Mutating an antibody Fv against a VOC family protein

The target is a VOC family protein from Pseudomonadota: MAKILGLGGVFFKSKDPENLAKWYQKWLNMEMAFPYGMSFKPEAIPENGYQVWGAFKQETEYFMPGSKDYMFNLMVDDLDAMLEQLKPSGCQIMADTEKSEYGYFGWFIDPDGNKVELWQPPEKPPSE

The starting Fv, with VH and VL each numbered sequentially: VH: EVQLVESGGGLVQPGRSLRLSCAASGFKSRFYVIHWARQVPGKGLEWVSGINIRDGIKEYADSVKGRFAMSRDNAKNSLYLEMNSLRTEDTALYYCAKYEYGPFGPYSKPKAVWGQGTTVTVSS VL: DIQMTQSPSSLSASVGDRVTITCRASQSVLKFLSWYQQKPGKAPKLLINSASTLQSGVPPWFSGSGSGTDFTLTISSLQPEDFATYYCQQQDYDIWTFGQGTKVEIK

Co-folded model of the target and the binder:
């Protein structure tokens, strides 16, 4: 039987894709491979990182204060360092962070109003 | 070590209110639901309500909708069940339980921790 | 609303017997079904999640099977410590629904 092997990409609308891409390149160190996006090679994925497809109930509050019906999760090598890099950008950075056996999580709102969850995967797999 | 401790049970008259507390310790993440379940001695388990901490969604059993409400203390690590318009059929041992399912990870296994319960008796 | 119906309501068995408890959901719950064990005076203990996945520390003579609407808990060789009431439970959209329970008595 045929099956899905993984996420091939995420495509979303932006009112100014070029400036959004430049913003991500400048502040999140994302090397753009074509005008408005990039690809991540498998080698960049941390050992305990993984891809997720997940649906949330329509009433979820988890994506607030972002203005969209979705939230990006982006893997990061060093959460605390990335949050410091983002401060000069002037974007809204959520004061809460979460650190547990599932890794480190932080959140910000990008120039388009997308909520972005930064995830530093754990050094060890979560315990059973 | 995760522990849940219920409190606030007691004897109350029908039509009155009572607030149960679930004190939690050892929680590190938001990937869980806190449930209330109840059990009449010698009878089966009945789900009462739940709050998903990650997304804030609250759900209630039909038997308690409009009478019971959950809230979370801003001082953290405590969850409450406000029980209003109590009826004799609400008499039970009330448990809080954490059902941790983790993020959508390939090797996450659900974990469940139950408190020991607090007794609510509704009678005149 | 999903209803969970367990069968039988009670049973008596000897040590070493194979015991089978069934649970039927009124609608498909895919594999989102758990089994709990509850001993007198104690809080319920999760045995199996996602129909067939044993929790840490659960003896290997417990197993679960099924998907959709029909599920089975099997105790392949009943031990004296397995005297308890067993509940099936589904989780759907942050709601729990319990079966009515099956009391297992050791003869």
């Amino acid at each position: 039987m045929a099956k899905i092997l993984g996420l091939g990409g995420v495509f979303f609308k932006s009112k100014d894709p070029e400036n959004l891409a430049k913003w991500y390149q400048k502040w999140l160190n994302m090397e753009m491979a074509f005008p408005y996006g990039m690809s991540f090679k498998p080698e960049a994925i941390p050992e305990n990182g993984y891809q997720v497809w997940g649906a949330f109930k329509q009433e979820t509050e988890y994506f607030m204060p972002g203005s969209k019906d979705y939230m990006f999760n982006l893997m990061v090598d060093d959460l605390d360092a990335m949050l410091e890099q983002l401060k000069p950008s002037g974007c809204q950075i959520m004061a809460d962070t979460e650190k547990s056996e599932y890794g480190y999580f932080g959140w910000f709102i990008d120039p388009d109003g997308n909520k972005v969850e930064l995830w530093q995967p754990p050094e060890k797999p979560p315990s059973e | 070590e995760v522990q849940l401790v219920e409190s606030g049970g007691g004897l109350v008259q029908p039509g009155r209110s009572l607030r149960l507390s679930c004190a939690a310790s050892g929680f590190k993440s938001r990937f869980y639901v806190i449930h209330w379940a109840r059990q009449v001695p010698g009878k089966g388990l009945e789900w009462v309500s739940g709050i998903n901490i990650r997304d804030g969604i609250k759900e209630y059993a039909d038997s308690v909708k409009g009478r019971f409400a959950m809230s979370r203390d801003n001082a953290k690590n405590s969850l409450y069940l406000e029980m209003n318009s109590l009826r004799t059929e609400d008499t039970a041992l009330y448990y809080c339980a954490k059902y941790e399912y983790g993020p959508f990870g390939p090797y996450s296994k659900p974990k469940a921790v139950w408190g020991q319960g607090t007794t609510v008796t509704v009678s005149s | 609303d999903i209803q969970m119906t367990q069968s039988p309501s009670s049973l008596s068995a000897s040590v070493g017997d194979r015991v089978t408890i069934t649970c039927r959901a009124s609608q498909s719950v895919l594999k989102f079904l758990s089994w709990y064990q509850q001993k007198p005076g104690k809080a319920p203990k999760l045995l199996i999640n996602s129909a067939s996945t044993l929790q840490s520390g659960v003896p290997p003579w417990f197993s679960g099977s099924g998907s959709g609407t029909d599920f089975t808990l099997t105790i392949s060789s009943l031990q004296p410590e397995d005297f308890a009431t067993y509940y099936c439970q589904q989780q759907d959209y942050d709601i729990w629904t319990f079966g009515q329970g099956t009391k297992v008595e050791i003869k």

All structures here are computed, and each change in binding reflects how a model rates the variant's interface, not a measurement.

The first candidate combines VH R54N and D55E in CDR-H2. VH R54 lies against target F56 and Y62, while VH D55 touches target T60 and makes a backbone hydrogen bond to E61. The pair scores far below the starting design. The glutamate keeps that bond and adds one to T60, but the asparagine retains only Y62. Losing a long, positive side chain beside an acidic surface may be costly, though either mutation could be responsible.

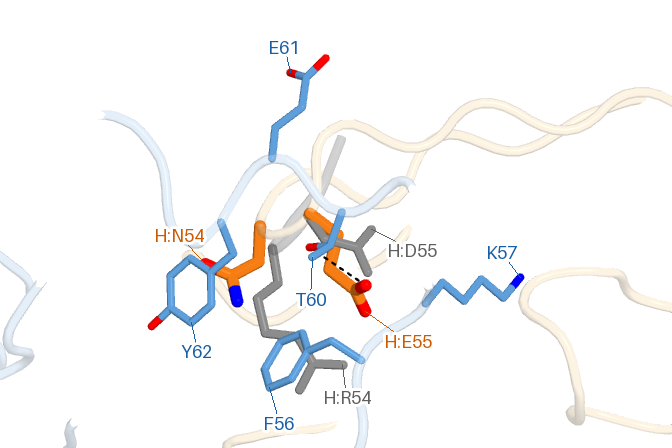
VH R54N and D55E beside target F56, T60, E61 and Y62, with old side chains gray, new ones orange and the target blue. Only one of the repeated predictions is pictured each time, with dashes for its possible hydrogen bonds; the description keeps to bonds found in a majority of the models.

Next, VH D55T alone replaces the aspartate beside target T60 and E61. The modelled interaction gets stronger, making this the current lead. Threonine preserves the backbone bond and packs against target F56 as well as T60. It probably helps by removing a negative charge near E61 and offering a methyl group to the aromatic ring.

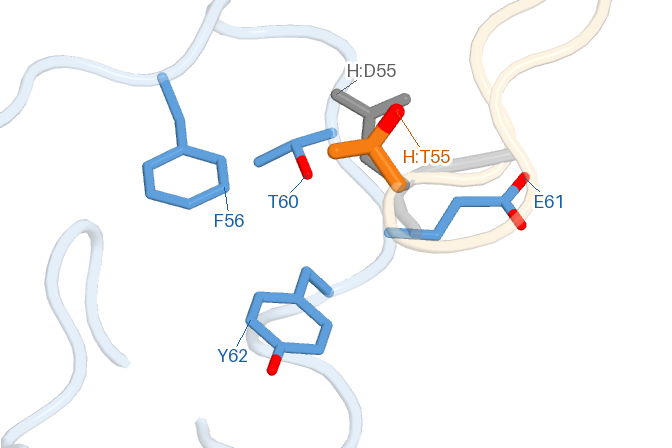
VH D55T with target F56, T60, E61 and Y62.

VH Y101P changes a CDR-H3 residue that only grazes target Y102. This candidate is predicted to bind worse than the current lead. The proline has no stable contact, and in CDR-H1, VH F31 loses its packing on target Y102. Proline's constrained backbone may reshape CDR-H3 and disturb its neighbours.

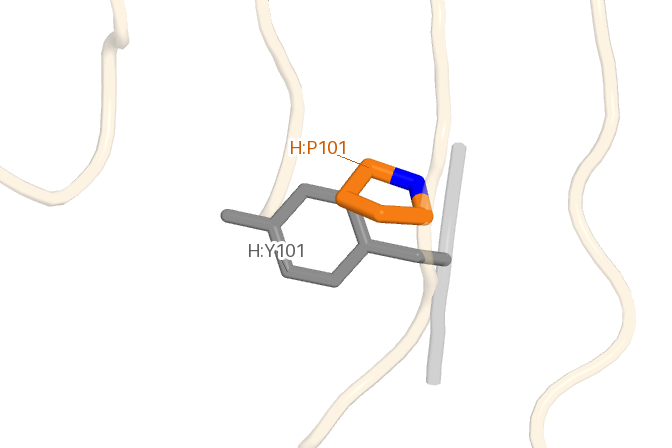
VH Y101P, with no target residue near enough to draw.

VH F31V shrinks the ring that rests on target E98, Y102 and F105. It scores below the current lead. Valine just brushes E98, apparently too short to reach the aromatic pair, and new polar contacts from VH R54 do not compensate.

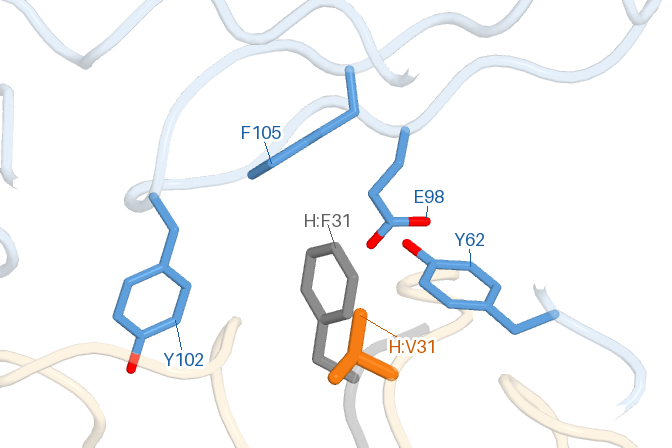
VH F31V with target E98, Y102 and F105.

With VH R54H, histidine replaces the arginine lying on target F56 and Y62. The modelled interaction gets much weaker. Histidine still touches both rings, so that packing alone seems insufficient. Like the earlier asparagine, it lacks arginine's reach and dependable positive charge, which may be what this site needs.

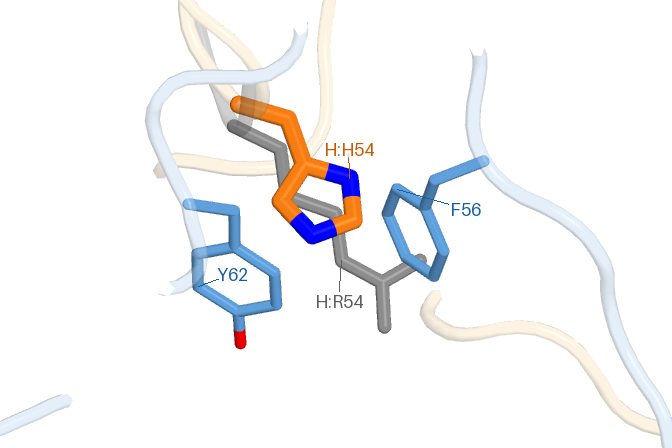
VH R54H with target F56 and Y62.

The next candidate carries VH R30K, P106V and S108T. VH R30 forms salt bridges with target D96 and E98, VH P106 has no steady contact, and VH S108 touches target P126. Together they score above the current lead and are carried forward. Lysine gives up the salt bridges but keeps a backbone hydrogen bond to E98, valine packs on target Y50, and threonine contacts both target Y102 and P126. The added CDR-H3 packing is a plausible cause, although no single mutation can be credited.

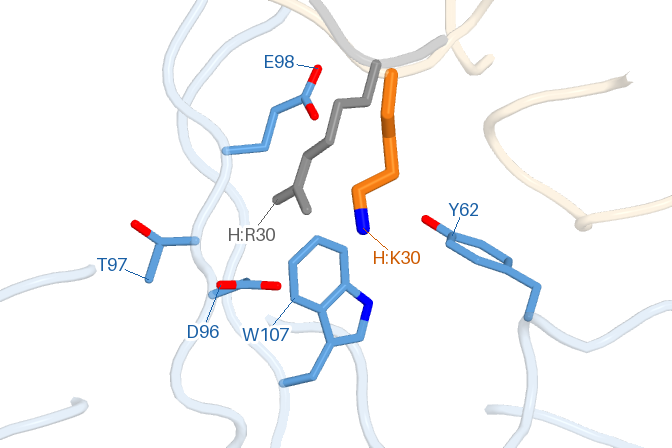
VH R30K with target Y62, D96, E98 and W107.

VH F104Q is paired with VL D94H. The phenylalanine sits among target Y50, V52, F105 and W119, and the aspartate forms a salt bridge with target K57. Predicted binding is far worse, and the model cannot place the Fv with confidence. New contacts are therefore unknown, but a polar amide in a hydrophobic patch and the removal of a charge partner could both contribute.

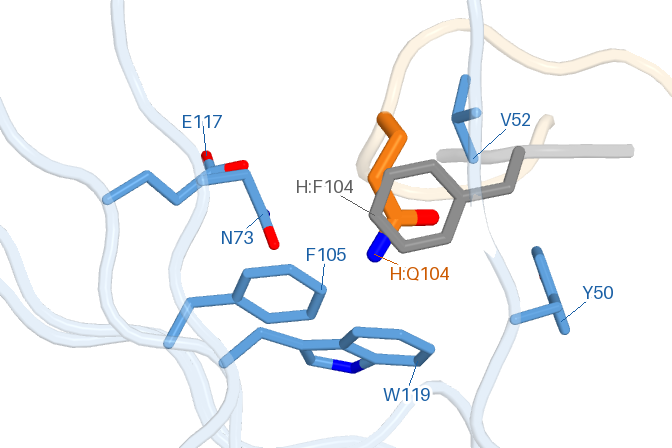
VH F104Q, overlaid on the earlier pose, with target Y50, V52, F105 and W119.

VH Y99D and T108K alter a tyrosine with no stable target contact and the threonine between target Y102 and P126. The result falls far below the current lead. Neither new residue engages the target, and VH S29 and E100 both lose touch with target Y102. Lysine may fit poorly in the threonine's place, or the aspartate may unsettle the base of CDR-H3.

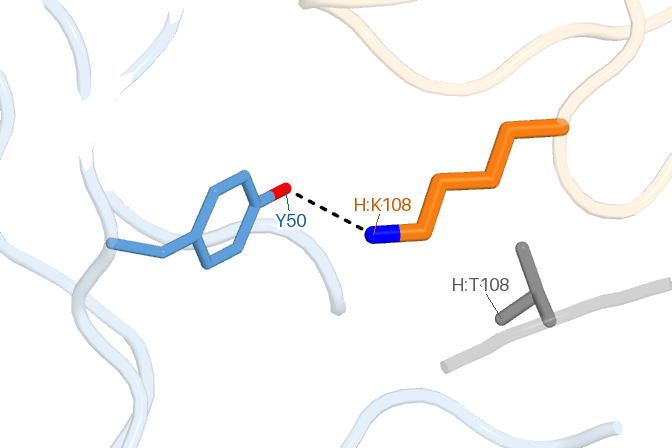
VH T108K with target Y50, the old binder overlaid on the new pose.

VH G102S and F104L change a glycine that skims target Y102 and the ring in the hydrophobic patch around target V52. The candidate scores about level with the current lead, which stays. Serine packs on target Y102, though VH S29 and F31 lose it. Leucine keeps the phenylalanine's partners and adds a backbone hydrogen bond to target Y50, suggesting that this patch accepts a nonpolar side chain without a ring.

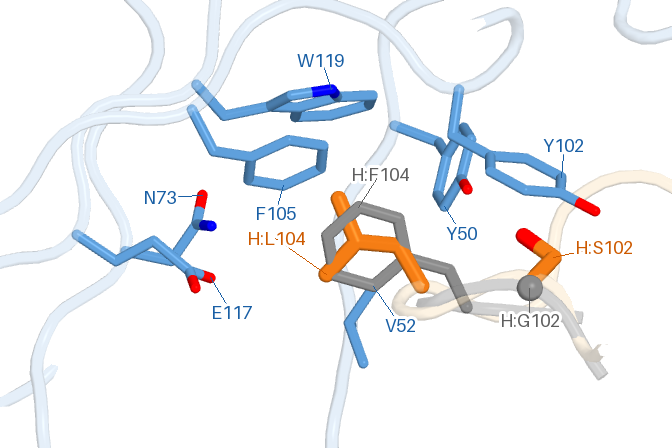
VH G102S and F104L with target Y50, V52, Y102, F105 and W119.

VH Y107R replaces a tyrosine resting against target Y50 and P126. The modelled interaction weakens. Arginine finds no lasting contact, probably because these uncharged rings suit a flat aromatic partner better than a flexible, charged one.

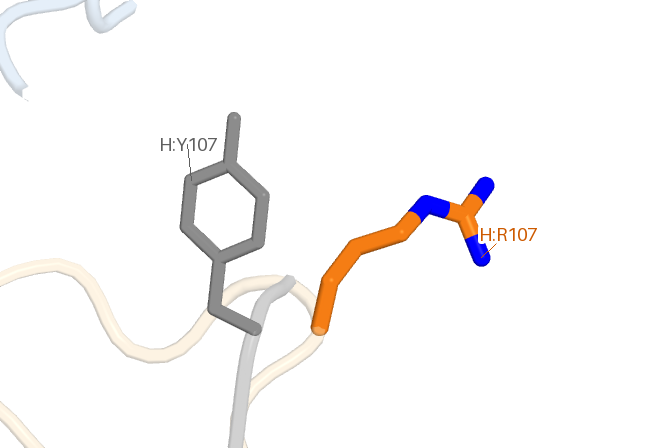
VH Y107R, the old binder overlaid on the new pose, with no target residue near enough to draw.

VH K111R exchanges the lysine that pairs with target E101 for another basic residue. Predicted binding is essentially unchanged, and the lysine is retained. Arginine does not keep the salt bridge, so that particular contact seems to contribute little.

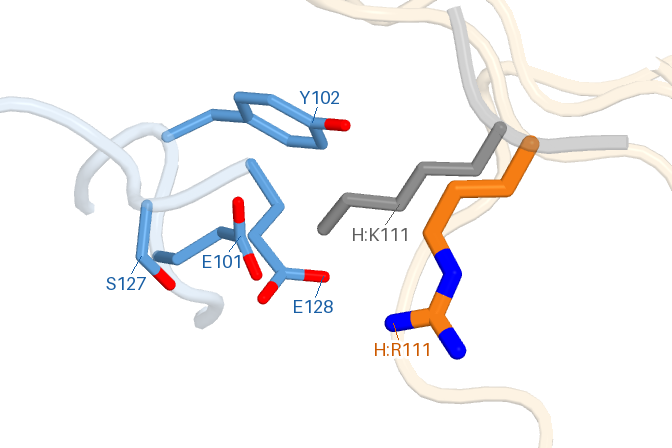
VH K111R with target E101, Y102 and E128.

VH S29T and K111Y come together next. The serine hydrogen-bonds to target E98 and touches Y102, while the lysine pairs with target E101. This combination is predicted to bind worse. Threonine keeps the packing but not the hydrogen bond, and tyrosine has no steady contact. Since arginine also lost the salt bridge without penalty, the missing hydrogen bond or the loss of positive charge is the likelier cause.

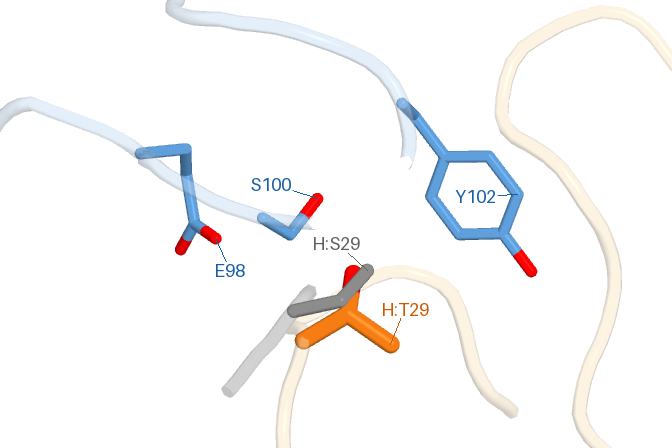
VH S29T with target E98, S100 and Y102.

VH T55W enlarges the residue beside target F56, T60 and E61. It scores below the current lead. Tryptophan keeps the backbone bond to E61 and reaches target Y62, but VH R54 trades F56 for target D96 and E98, and VH I57 loses target E59. The bulky ring may crowd a loop that threonine fits comfortably.

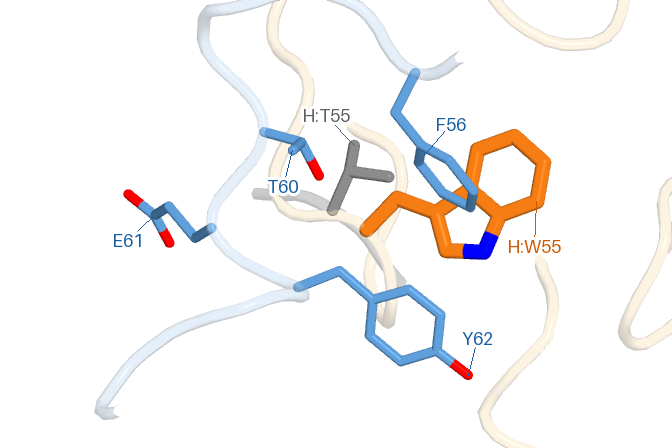
VH T55W with target F56, T60, E61 and Y62.

Another candidate combines VH E59Y, Y107D and T108S. The glutamate lightly touches target K57, the tyrosine packs on target Y50 and P126, and the threonine on target Y102 and P126. The modelled interaction becomes much weaker. VH Y59 gains a hydrogen bond to K57, but the aspartate only grazes Y50 and the serine has no stable contact. Lost CDR-H3 packing probably dominates, in keeping with VH Y107R.

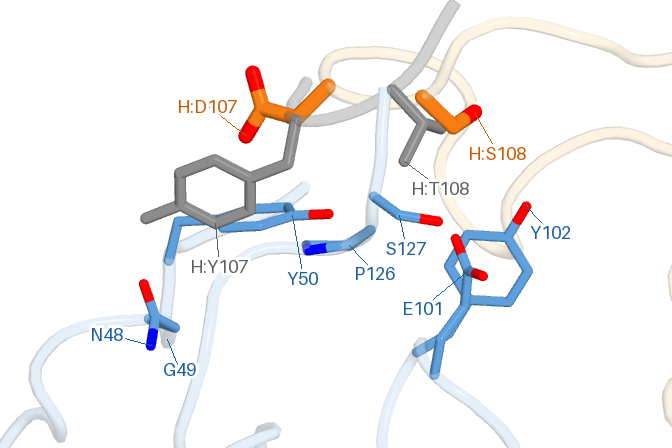
VH Y107D and T108S with target Y50, Y102 and P126.

VH G56R and G102R put long basic side chains in place of glycines that barely reach target E61 and Y102, respectively. The pair is predicted to bind better and becomes the current lead. VH R56 packs on target E61, while VH R102 lies against target Y102 and F105 and forms a salt bridge with E117. VH K30 and R54 also gain salt bridges to target D96, and VH R54 to E98. Added packing and charge complementarity probably both help, though the two mutations cannot be separated.

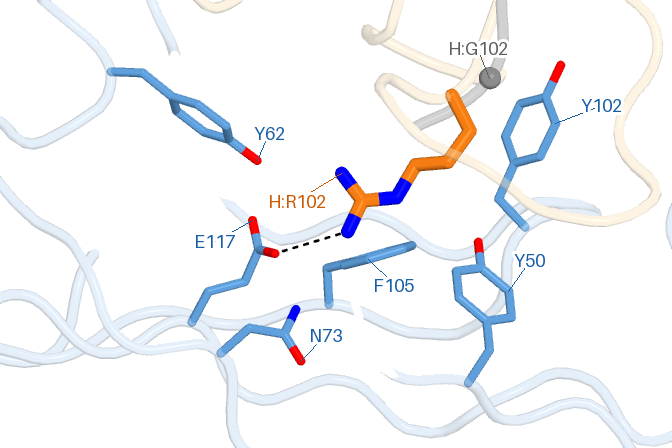
VH G102R with target Y102, F105 and E117.

In CDR-L3, VL Y93E is combined with I95N. The tyrosine hydrogen-bonds to the backbone of target A55 and packs on K57, which the isoleucine just touches. This candidate scores below the current lead. Neither replacement holds a contact, and K57 swaps its salt bridge from VH E59 to VL D92. An extra acid near this lysine apparently cannot replace the tyrosine's packing and hydrogen bond.

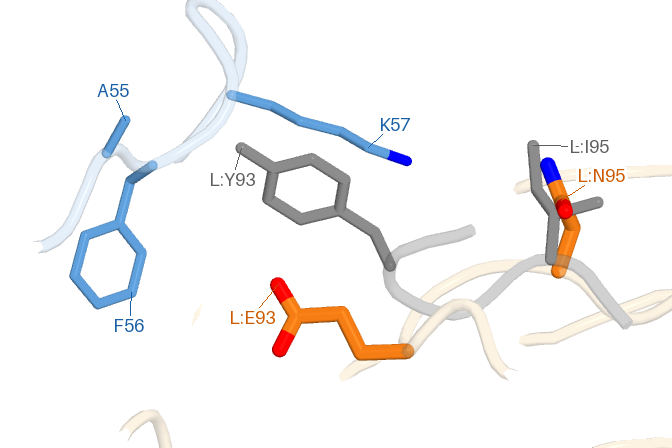
VL Y93E and I95N with target A55, F56 and K57.

VH T108D puts an acid in place of the threonine contacting target Y102 and P126. Predicted binding is far worse. Aspartate makes no steady contact, and VH R102 loses its salt bridge to target E117. The charge is probably unwelcome among these rings and near target E101. Lysine and serine also lost this packing, which points to a fairly specific fit for threonine.

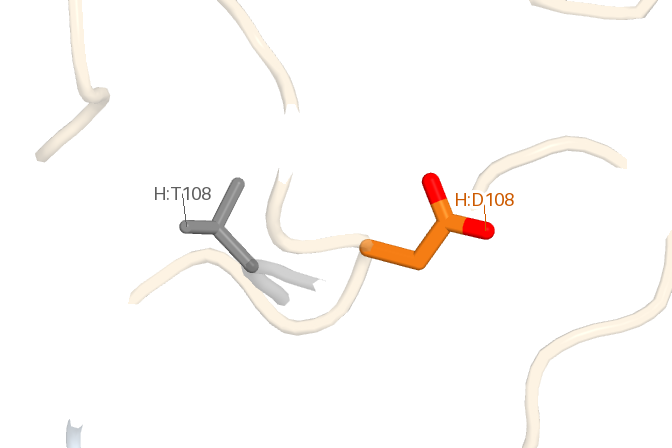
VH T108D, the old binder overlaid on the new pose, with no target residue near enough to draw.

The best design overall carries VH R30K, D55T, G56R, G102R, P106V and S108T, with VL unchanged. It has a confidently modelled interface and is predicted to bind far better than the starting Fv.

Its sequence is: VH: EVQLVESGGGLVQPGRSLRLSCAASGFKSKFYVIHWARQVPGKGLEWVSGINIRTRIKEYADSVKGRFAMSRDNAKNSLYLEMNSLRTEDTALYYCAKYEYRPFGVYTKPKAVWGQGTTVTVSS VL: DIQMTQSPSSLSASVGDRVTITCRASQSVLKFLSWYQQKPGKAPKLLINSASTLQSGVPPWFSGSGSGTDFTLTISSLQPEDFATYYCQQQDYDIWTFGQGTKVEIK

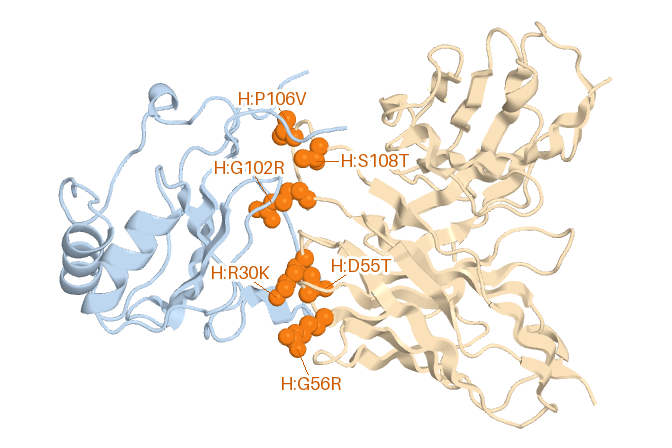
The final complex, with the target pale blue, the binder pale orange and the mutated side chains as orange spheres.

Against this target, the predictions favor a binder that covers exposed rings and brings positive charge to the surrounding acids. Arginine suits VH 54, which ends up against target Y62 and W107 and paired with D96 and E98. Arginines at VH 56 and 102, tested only together, meet target E61 and E117. VH 55 does best with a small, neutral threonine beside target F56 and T60.

The favored packing comes from phenylalanine at VH 31 against target F105, a sizeable nonpolar residue at VH 104 by target V52, tyrosine at VH 107, and threonine at VH 108 against target Y102 and P126. Valine at VH 106 adds contact with target Y50, and tyrosine at VL 93 holds target A55 and K57. The predictions argue against replacing VH R54 with a shorter residue, shrinking VH F31, placing proline at VH 101 or tryptophan at VH 55, and putting charged side chains at VH 107 or 108, where even a positive charge does not make up for lost packing.